Side-chain substitutions in a minibinder against a thioesterase domain

The target is a thioesterase domain-containing protein from Pseudomonadota.

Target sequence: MKFADLLTSCRASGDLGPMVQSIPYANFLDLRIDIKGDEFTCILPFEKKLIGNPVLPALHGGATGGFLECAGLFYLLWKMDTKTLPKTIDFNIDYLRTGQPRDTFANVVMVKLGRRVANLRIEAWQSSPDKPIALGHCNFMLDA

Starting binder sequence: GYFVVWDLYIEDDGKFSPFFFPTGDEEKAKELAKEMLKEMKEFYEKLAKKAPEMSEEEKEKAQNKANQSFFTVRRVEEDN

Predicted complex (target, then binder):
């Protein structure tokens, strides 16, 4: 199935799950999307394969980074009427706290919506949104 | 631009075959991911030797610093 057909189907059903499964990295991370009204939450369920540092133990920093980028992309697919997958222009991440071996959640804030560019801030957290483990700041190119 | 992937274990074949978003040079991204994996394994090995003498706070601080070094620098946009 082509990407555009899948996206249309997901929007008609209101369920982005098939879209997550179609993207190999998002599927590998087993990402889940929880939408309650206007609230969008992306979820990285904990699995042992996500441990990068076995000593602490701690989540793989790259898994956290990839999770944040995916959360931004899925937020835009949900929020906007784009026809193609948004393209990452830049992505900056600040690691604030060590990720624990538990579920991780991400919330997305649209900082600015330009004509062809969306500026997002993405916060990853585990125990409390007030204690994020990582912050992403990124720009995505919309349908060019 | 490209997104760097890392080597994670996948039970089915004993190896992770990561994919990344197709926003850049896939082969360059795979090469960078292999370099990052090597540096990270060296970091984990060194940390494991010192861990019995470190507090939990010291271990977490070391991990956060390593994450910031490994991943922030390696997310460079090719079209910039």
């Amino acid at each position: 199935m082509k990407f555009a057909d899948l996206l249309t189907s997901c929007r008609a059903s209101g369920d982005l799950g098939p879209m997550v499964q179609s993207i190999p990295y998002a599927n590998f991370l087993d990402l889940r999307i929880d939408i309650k009204g206007d609230e969008f939450t992306c979820i990285l369920p904990f699995e042992k394969k996500l441990i990068g540092n076995p000593v602490l133990p701690a989540l793989h920093g790259g898994a956290t980074g990839g999770f944040l980028e995916c959360a931004g992309l899925f937020y835009l697919l949900w929020k906007m009427d784009t026809k193609t997958l948004p393209k990452t222009i830049d992505f900056n991440i600040d690691y604030l706290r060590t990720g624990q071996p538990r579920d991780t959640f991400a919330n997305v804030v649209m900082v600015k919506l330009g004509r062809r560019v969306a500026n997002l801030r993405i916060e990853a957290w585990q125990s409390s949104p007030d204690k994020p483990i990582a912050l992403g700041h990124c720009n995505f190119m919309l349908d060019a | 631009g490209y997104f760097v992937v890392w080597d994670l274990y996948i039970e089915d074949d004993g190896k992770f075959s990561p994919f990344f978003f197709p926003t850049g040079d896939e082969e360059k991204a795979k090469e960078l991911a292999k370099e990052m994996l090597k540096e990270m394994k060296e970091f984990y090995e060194k940390l494991a030797k010192k861990a019995p003498e470190m507090s939990e706070e010291e271990k977490e601080k070391a991990q956060n610093k390593a994450n910031q070094s490994f991943f922030t620098v390696r997310r460079v946009e090719e079209d910039n």

All structures and binding outcomes here are computer predictions, not measurements.

What does V73P, in a loop of the starting binder, do to binding?

Prediction: The variant ranks about level with the starting design, which remains the reference. Val73 has no steady contact, whereas Pro73 rests against the target's Phe91. The binder also shifts, and its Met40 leaves the target's His60, so gains and losses may cancel.

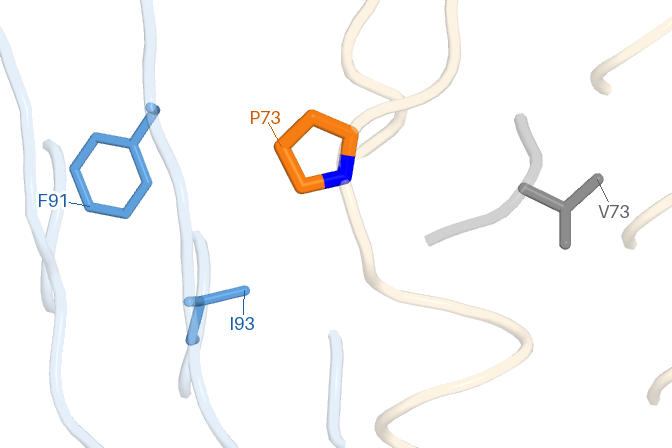
V73P near target Phe91 and Ile93 (blue), with the old side chain gray, the new one orange and the old binder overlaid on the new pose. Dashes in these pictures mark polar contacts in a single prediction; the description keeps to bonds found in a majority of the models.

How does L47F, in the binder's first helix, compare?

Prediction: Predicted affinity is higher, and this variant becomes the reference. Leu47 touches only the target's Val55, while Phe47 also reaches Asn53 and Leu56 in the same target loop. The broad ring probably covers this partly nonpolar surface better.

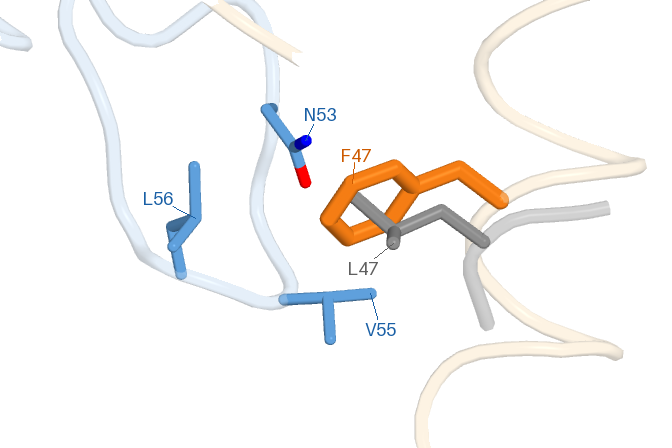
L47F beside target Asn53, Val55 and Leu56.

What follows from Q63R in the second helix?

Prediction: The variant ranks far lower and is dropped. The binder's Gln63 hydrogen-bonds to target Asn53 and lies against target Leu56 and Thr98. A longer, charged arginine may not fit there, though no reliable complex is available to show it.

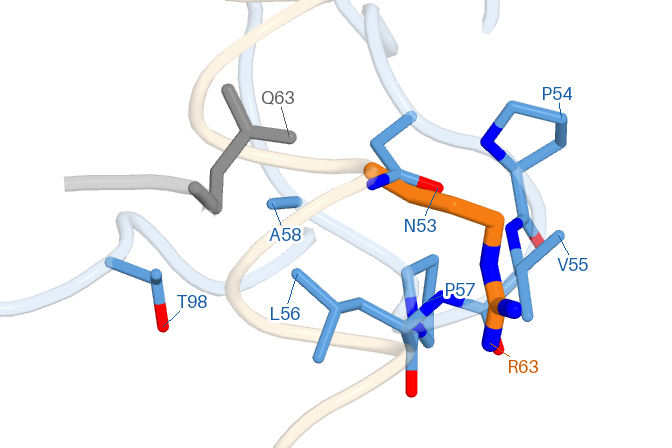
Q63R overlaid on the earlier pose, near target Asn53, Leu56 and Thr98.

How does the binder fare with L8I+I10Y+F47Y+K59E?

Prediction: It is expected to be a much weaker binder, so the reference stays. In the reference, Leu8 on the first strand touches target His60, Ile10 has no steady partner, and Phe47 and Lys59 both meet target Leu56. A hydroxyl or reversed charge beside that leucine could be costly, but the variant's placement is uncertain and no substitution is isolated.

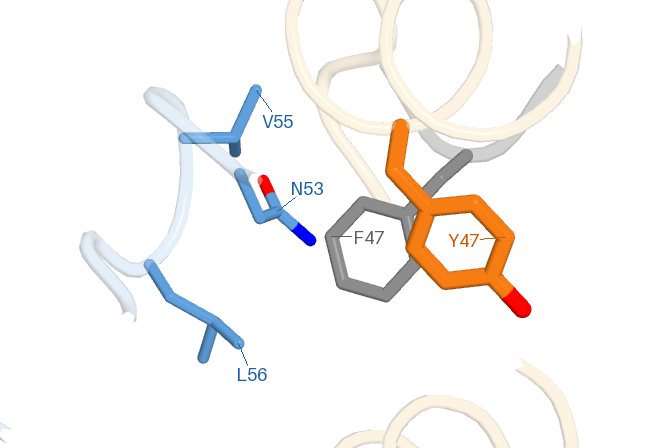
F47Y overlaid on the earlier pose, near target Asn53, Val55 and Leu56.

What about F47Y+R74L+V76F?

Prediction: Predicted binding is far weaker, and nothing is kept. The binder's loop residue Arg74 forms a salt bridge with target Glu69, which leucine cannot do, and its Val76 only grazes target Thr88 and Ile89. No dependable structure emerges. Tyr47 is again a suspect, but again has company.

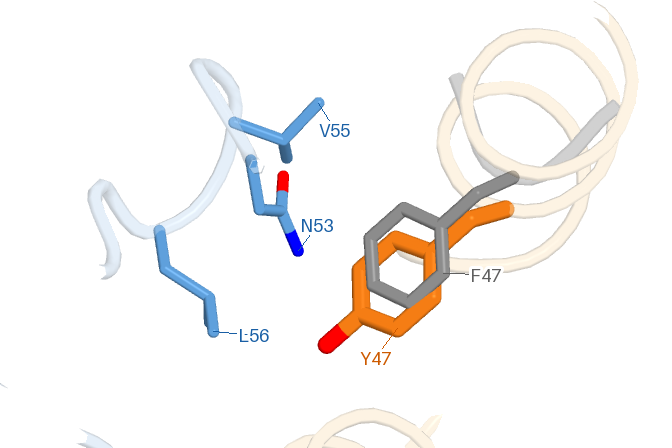
F47Y beside target Asn53, Val55 and Leu56.

Where does F20N+F71S rank?

Prediction: It ranks lower, leaving the reference in place. The binder's Phe71 lies against target His60, Gly61, Gly62 and Tyr95, of which Ser71 keeps only Tyr95. Glycines leave backbone exposed for a ring to cover, which may explain the cost. However, Asn20 also gives up a faint contact with target Tyr25, and the binder's Phe21 loses nonpolar contacts.

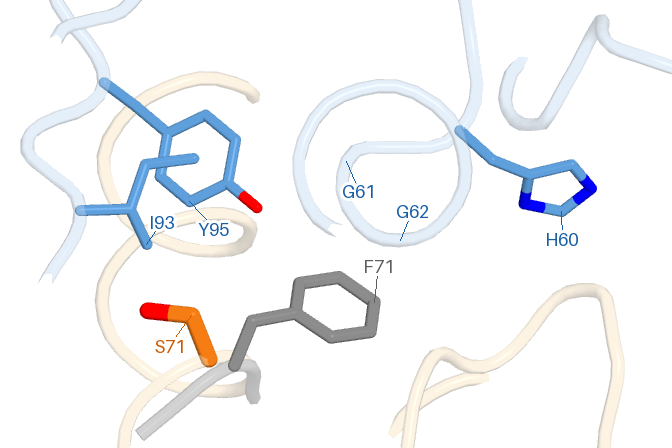
F71S near target His60, Gly61, Gly62 and Tyr95.

What is the effect of D7F+F20R+Y44S+N67F?

Prediction: The variant is predicted to bind far worse and is set aside. In the reference, Tyr44 covers target Gly52 and Asn53, Asn67 meets target Tyr95, and Asp7 and Phe20 skim target Tyr25. Serine might leave a gap and Phe67 might crowd the interface, but without a trustworthy complex these remain guesses.

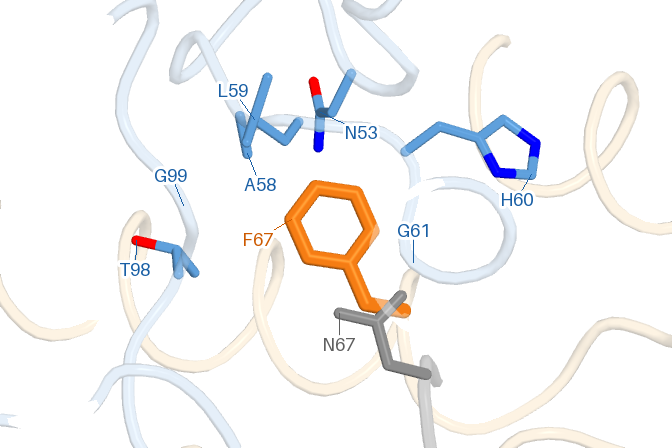
N67F overlaid on the earlier pose, near target Asn53, His60, Gly61 and Thr98.

How does F16V+Y44F+E60F+Q68S compare with the reference?

Prediction: Predicted affinity is much lower, so the reference holds. The binder's Phe16 contacts target Phe28 and Leu29, its Glu60 meets target Thr98, and its Gln68 hydrogen-bonds to the target backbone at Ile93 and Tyr95. Valine and serine may be too short for their partners, although the variant cannot be placed reliably.

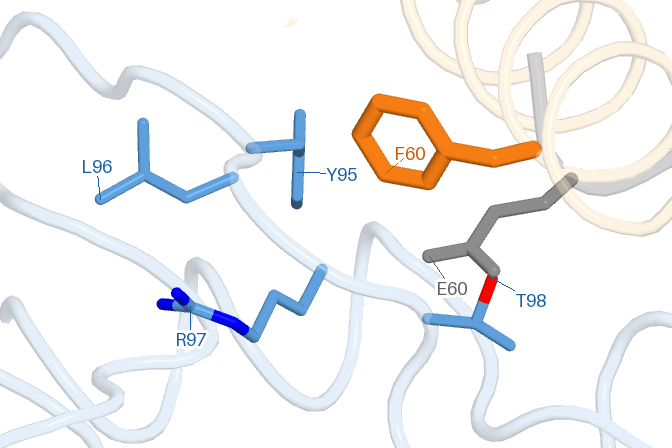
E60F near target Tyr95, Leu96, Arg97 and Thr98.

What happens with L8V+F20V, on the binder's two strands?

Prediction: Predicted binding is essentially unchanged, and the reference stays. Leu8 touches target His60 and Phe20 brushes target Tyr25, while neither valine holds a steady contact. These side chains seem to contribute little in this pose.

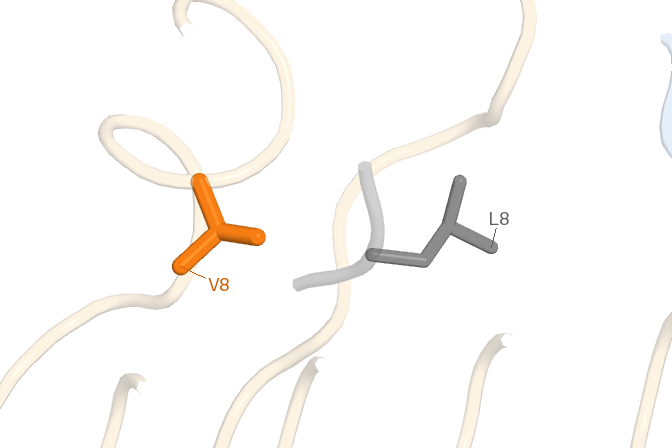
L8V with the old binder overlaid on the new pose and no target residue near enough to draw.

What does W6K+P18L+P22V+V73P do?

Prediction: The variant ranks higher and becomes the reference. The binder's Trp6 touches target Gly65 and Phe91 and hydrogen-bonds to target Glu69; Lys6 instead forms a salt bridge with that glutamate. Leu18 reaches target Tyr25 and Gly62 where proline had no steady contact, Val22 stays unengaged, and Pro73 meets target Phe91 and Ile93.

The pose shifts, bringing the binder's Phe20 onto target Gly65. Charge pairing may help, as may removing strand prolines, which cannot donate backbone hydrogen bonds. V73P alone was neutral earlier, and no single substitution can take the credit.

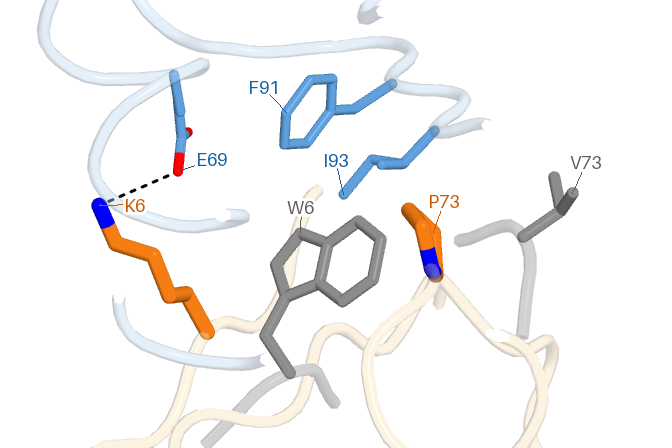
W6K+V73P near target Glu69, Phe91 and Ile93, with the old binder overlaid on the new pose.

From this reference, how does K6V+L18I+E60K+Q63R fare?

Prediction: It ranks far lower and is discarded. Val6 cannot keep the salt bridge to target Glu69, and the hydrogen bonds from the binder's Glu60 and Gln63 to target Thr98 and Asn53 are at risk. There is no reliable structure, but Q63R was very damaging alone and may suffice here.

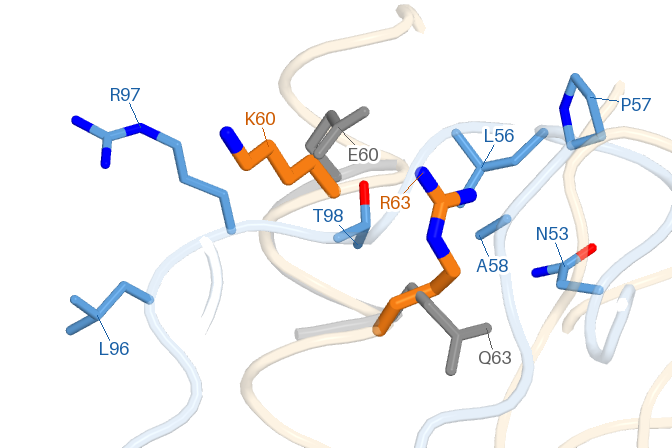
Q63R+E60K overlaid on the earlier pose, near target Asn53, Leu56, Arg97 and Thr98.

What is expected of E56Y+P73I?

Prediction: A weaker binder is expected, so neither is kept. Where Glu56 grazes target Leu56, Tyr56 settles against it and hydrogen-bonds to target Gln100. Ile73 keeps target Phe91 but trades Ile93 for Asp90. The pose shifts, parting the binder's Phe16 from target His60 and its Phe20 from target Phe91, losses that may outweigh the gains.

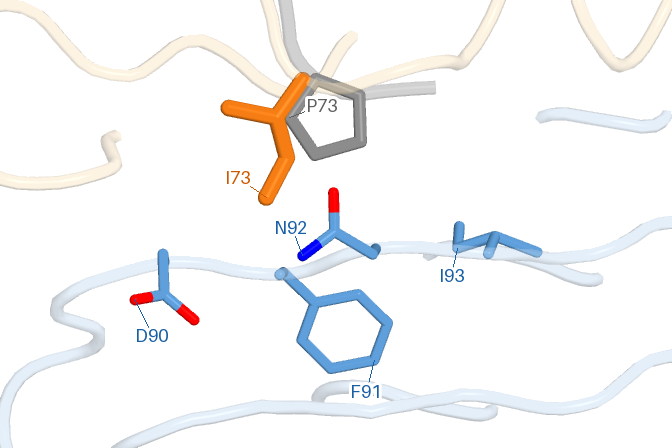
P73I near target Asp90, Phe91, Asn92 and Ile93.

Where does S17T+F20L+F47L+N67D stand?

Prediction: Predicted affinity is lower, and the reference stays. The binder's Phe20 now spans target Gly65, Gly66 and Phe91, but Leu20 retains only Phe91. Leu47 merely skims target Asn53 and Leu56, while Thr17 and Asp67 keep their predecessors' contacts. Losing the rings is a plausible cause, though the new charge could also matter.

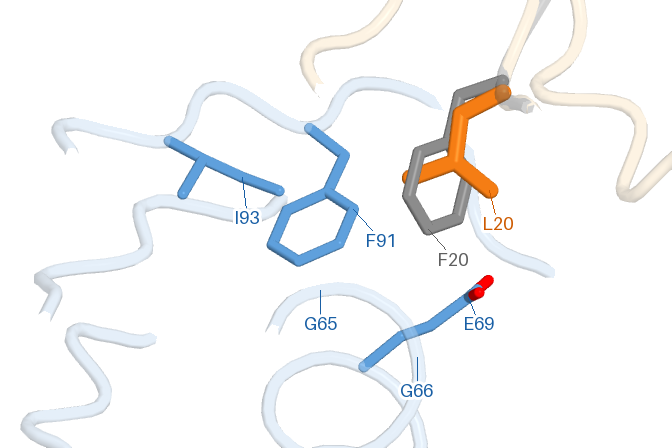
F20L near target Gly65, Gly66, Glu69 and Phe91.

How does K6H+F71S affect binding?

Prediction: The variant is predicted to bind worse and is not retained. His6 touches target Tyr25 but replaces the salt bridge to target Glu69 with a hydrogen bond. Ser71 hydrogen-bonds to the target's Gly62 backbone but loses its contact with His60. Both variants containing Ser71 rank lower, which suggests, without isolating it, a need for the ring.

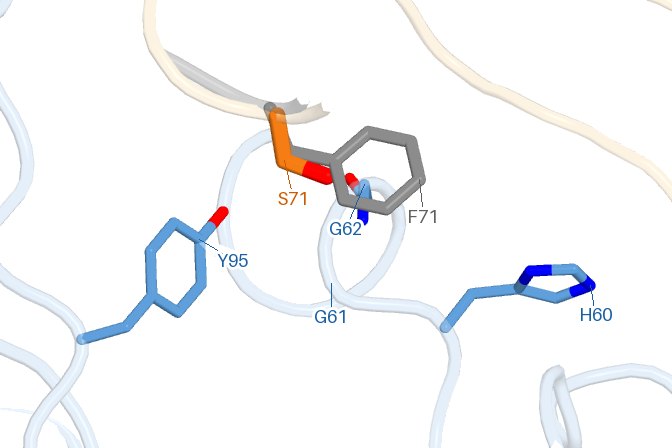
F71S beside target His60, Gly61, Gly62 and Tyr95.

What does F47I do on its own?

Prediction: Predicted binding is weaker, so Phe47 stays. Ile47 loses target Val55 and only brushes target Asn53 and Leu56. Being nonpolar is apparently not enough; the site seems to reward the ring's reach and flat face.

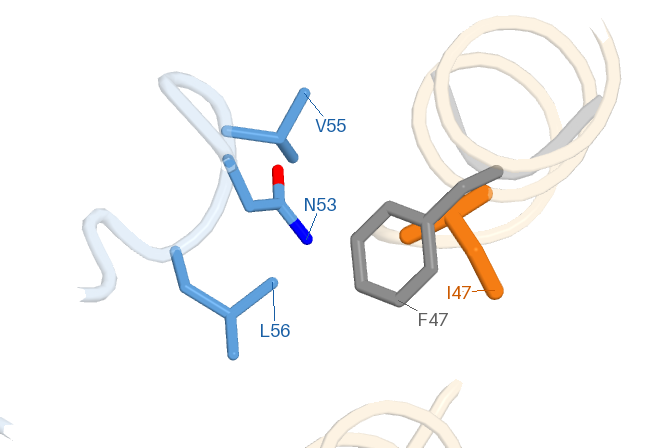
F47I beside target Asn53, Val55 and Leu56.

And what of K6Y+F47Q?

Prediction: This variant ranks lower and is set aside. Tyr6 leans on target Tyr25 instead of pairing with Glu69. Gln47 hydrogen-bonds to target Asn53 but leaves Val55 and Leu56. Either lost interaction could account for the result.

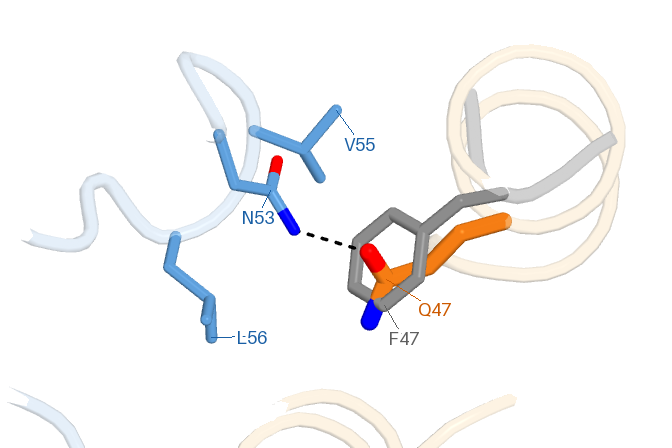
F47Q beside target Asn53, Val55 and Leu56.

How does D7A+E11F+E60Q compare?

Prediction: It is expected to be a stronger binder and becomes the reference. Contacts at the substituted positions do not explain why: binder positions 7 and 11 have no steady partner before or after, and Gln60 hydrogen-bonds to target Thr98 as Glu60 does. Elsewhere, the binder's Phe3 gains target Lys87, Ile89 and Met141, so the effect may be indirect.

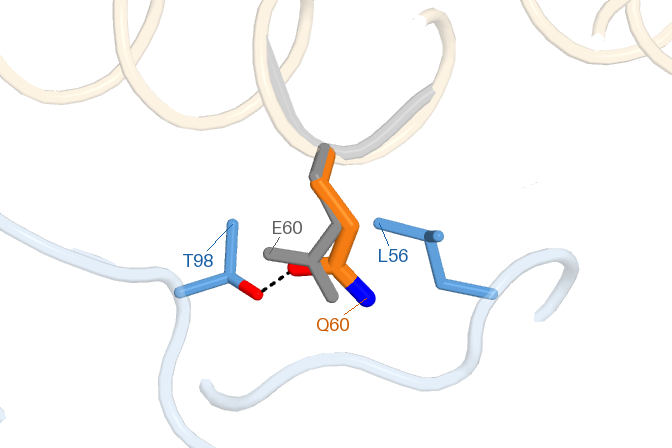
E60Q near target Leu56 and Thr98.

What results from M40E+E56K, one substitution in each helix?

Prediction: Predicted affinity is higher, and both are carried forward. Met40 only grazes target His60, whereas Glu40 hydrogen-bonds to it, a natural pairing of carboxylate and imidazole. Lys56 loses a faint contact with target Leu56, and the binder's Gln60 leaves target Thr98. The new bond is a plausible cause, but neither substitution is tested alone.

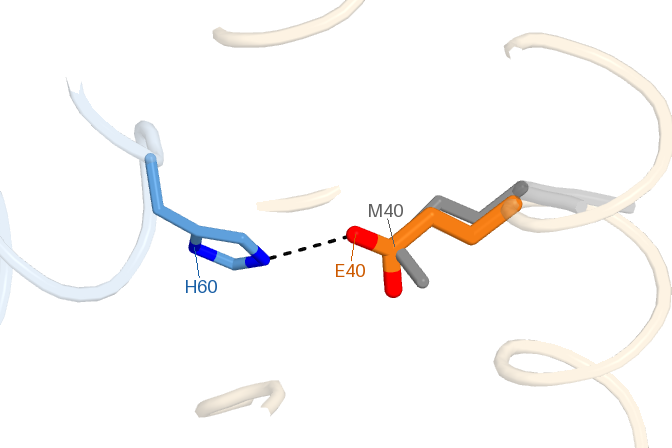
M40E beside target His60.

This last variant is the best overall and ranks far higher than the start. It carries W6K+D7A+E11F+P18L+P22V+M40E+L47F+E56K+E60Q+V73P.

Final binder sequence: GYFVVKALYIFDDGKFSLFFFVTGDEEKAKELAKEMLKEEKEFYEKFAKKAPEMSKEEKQKAQNKANQSFFTPRRVEEDN

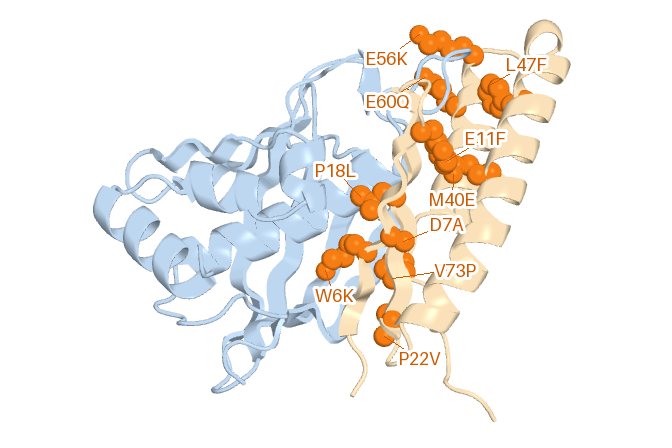
The final complex, with the target pale blue, the binder pale orange and side chains that differ from the start as orange spheres.

What, then, does this target want from a binder? The clearest evidence, from single substitutions, concerns its loop from Asn53 to Leu56. There the predictions favor phenylalanine at binder position 47 over leucine or isoleucine, and a neutral, hydrogen-bonding glutamine at position 63 over arginine.

With less certainty, because the substitutions come in groups, they favor rings against the target's glycine-rich helix: the binder's Phe71 over Gly61 and Gly62, and its Phe20 over Gly65 and Gly66. Phe20 appears to matter only after the pose shifts, so a position's tolerance can change as a design develops. They also favor complementary polar partners, with binder Lys6 facing target Glu69 and binder Glu40 facing target His60.

In the final model, the binder's Phe16 lies against target Phe28, Leu50 and His60, its Leu18 meets target Gly62, its Tyr44 covers target Gly52 and Asn53, and its Pro73 rests on target Phe91 and Ile93. The binder's amides Asn64 and Gln68 hydrogen-bond to the backbone of the target strand bearing Tyr95. The individual worth of these contacts is not established.

Overall, the predictions favor keeping these rings and polar pairings, and avoiding arginine at binder position 63, smaller or more polar replacements for Phe20, Phe47 and Phe71, and loss of the positive charge at position 6.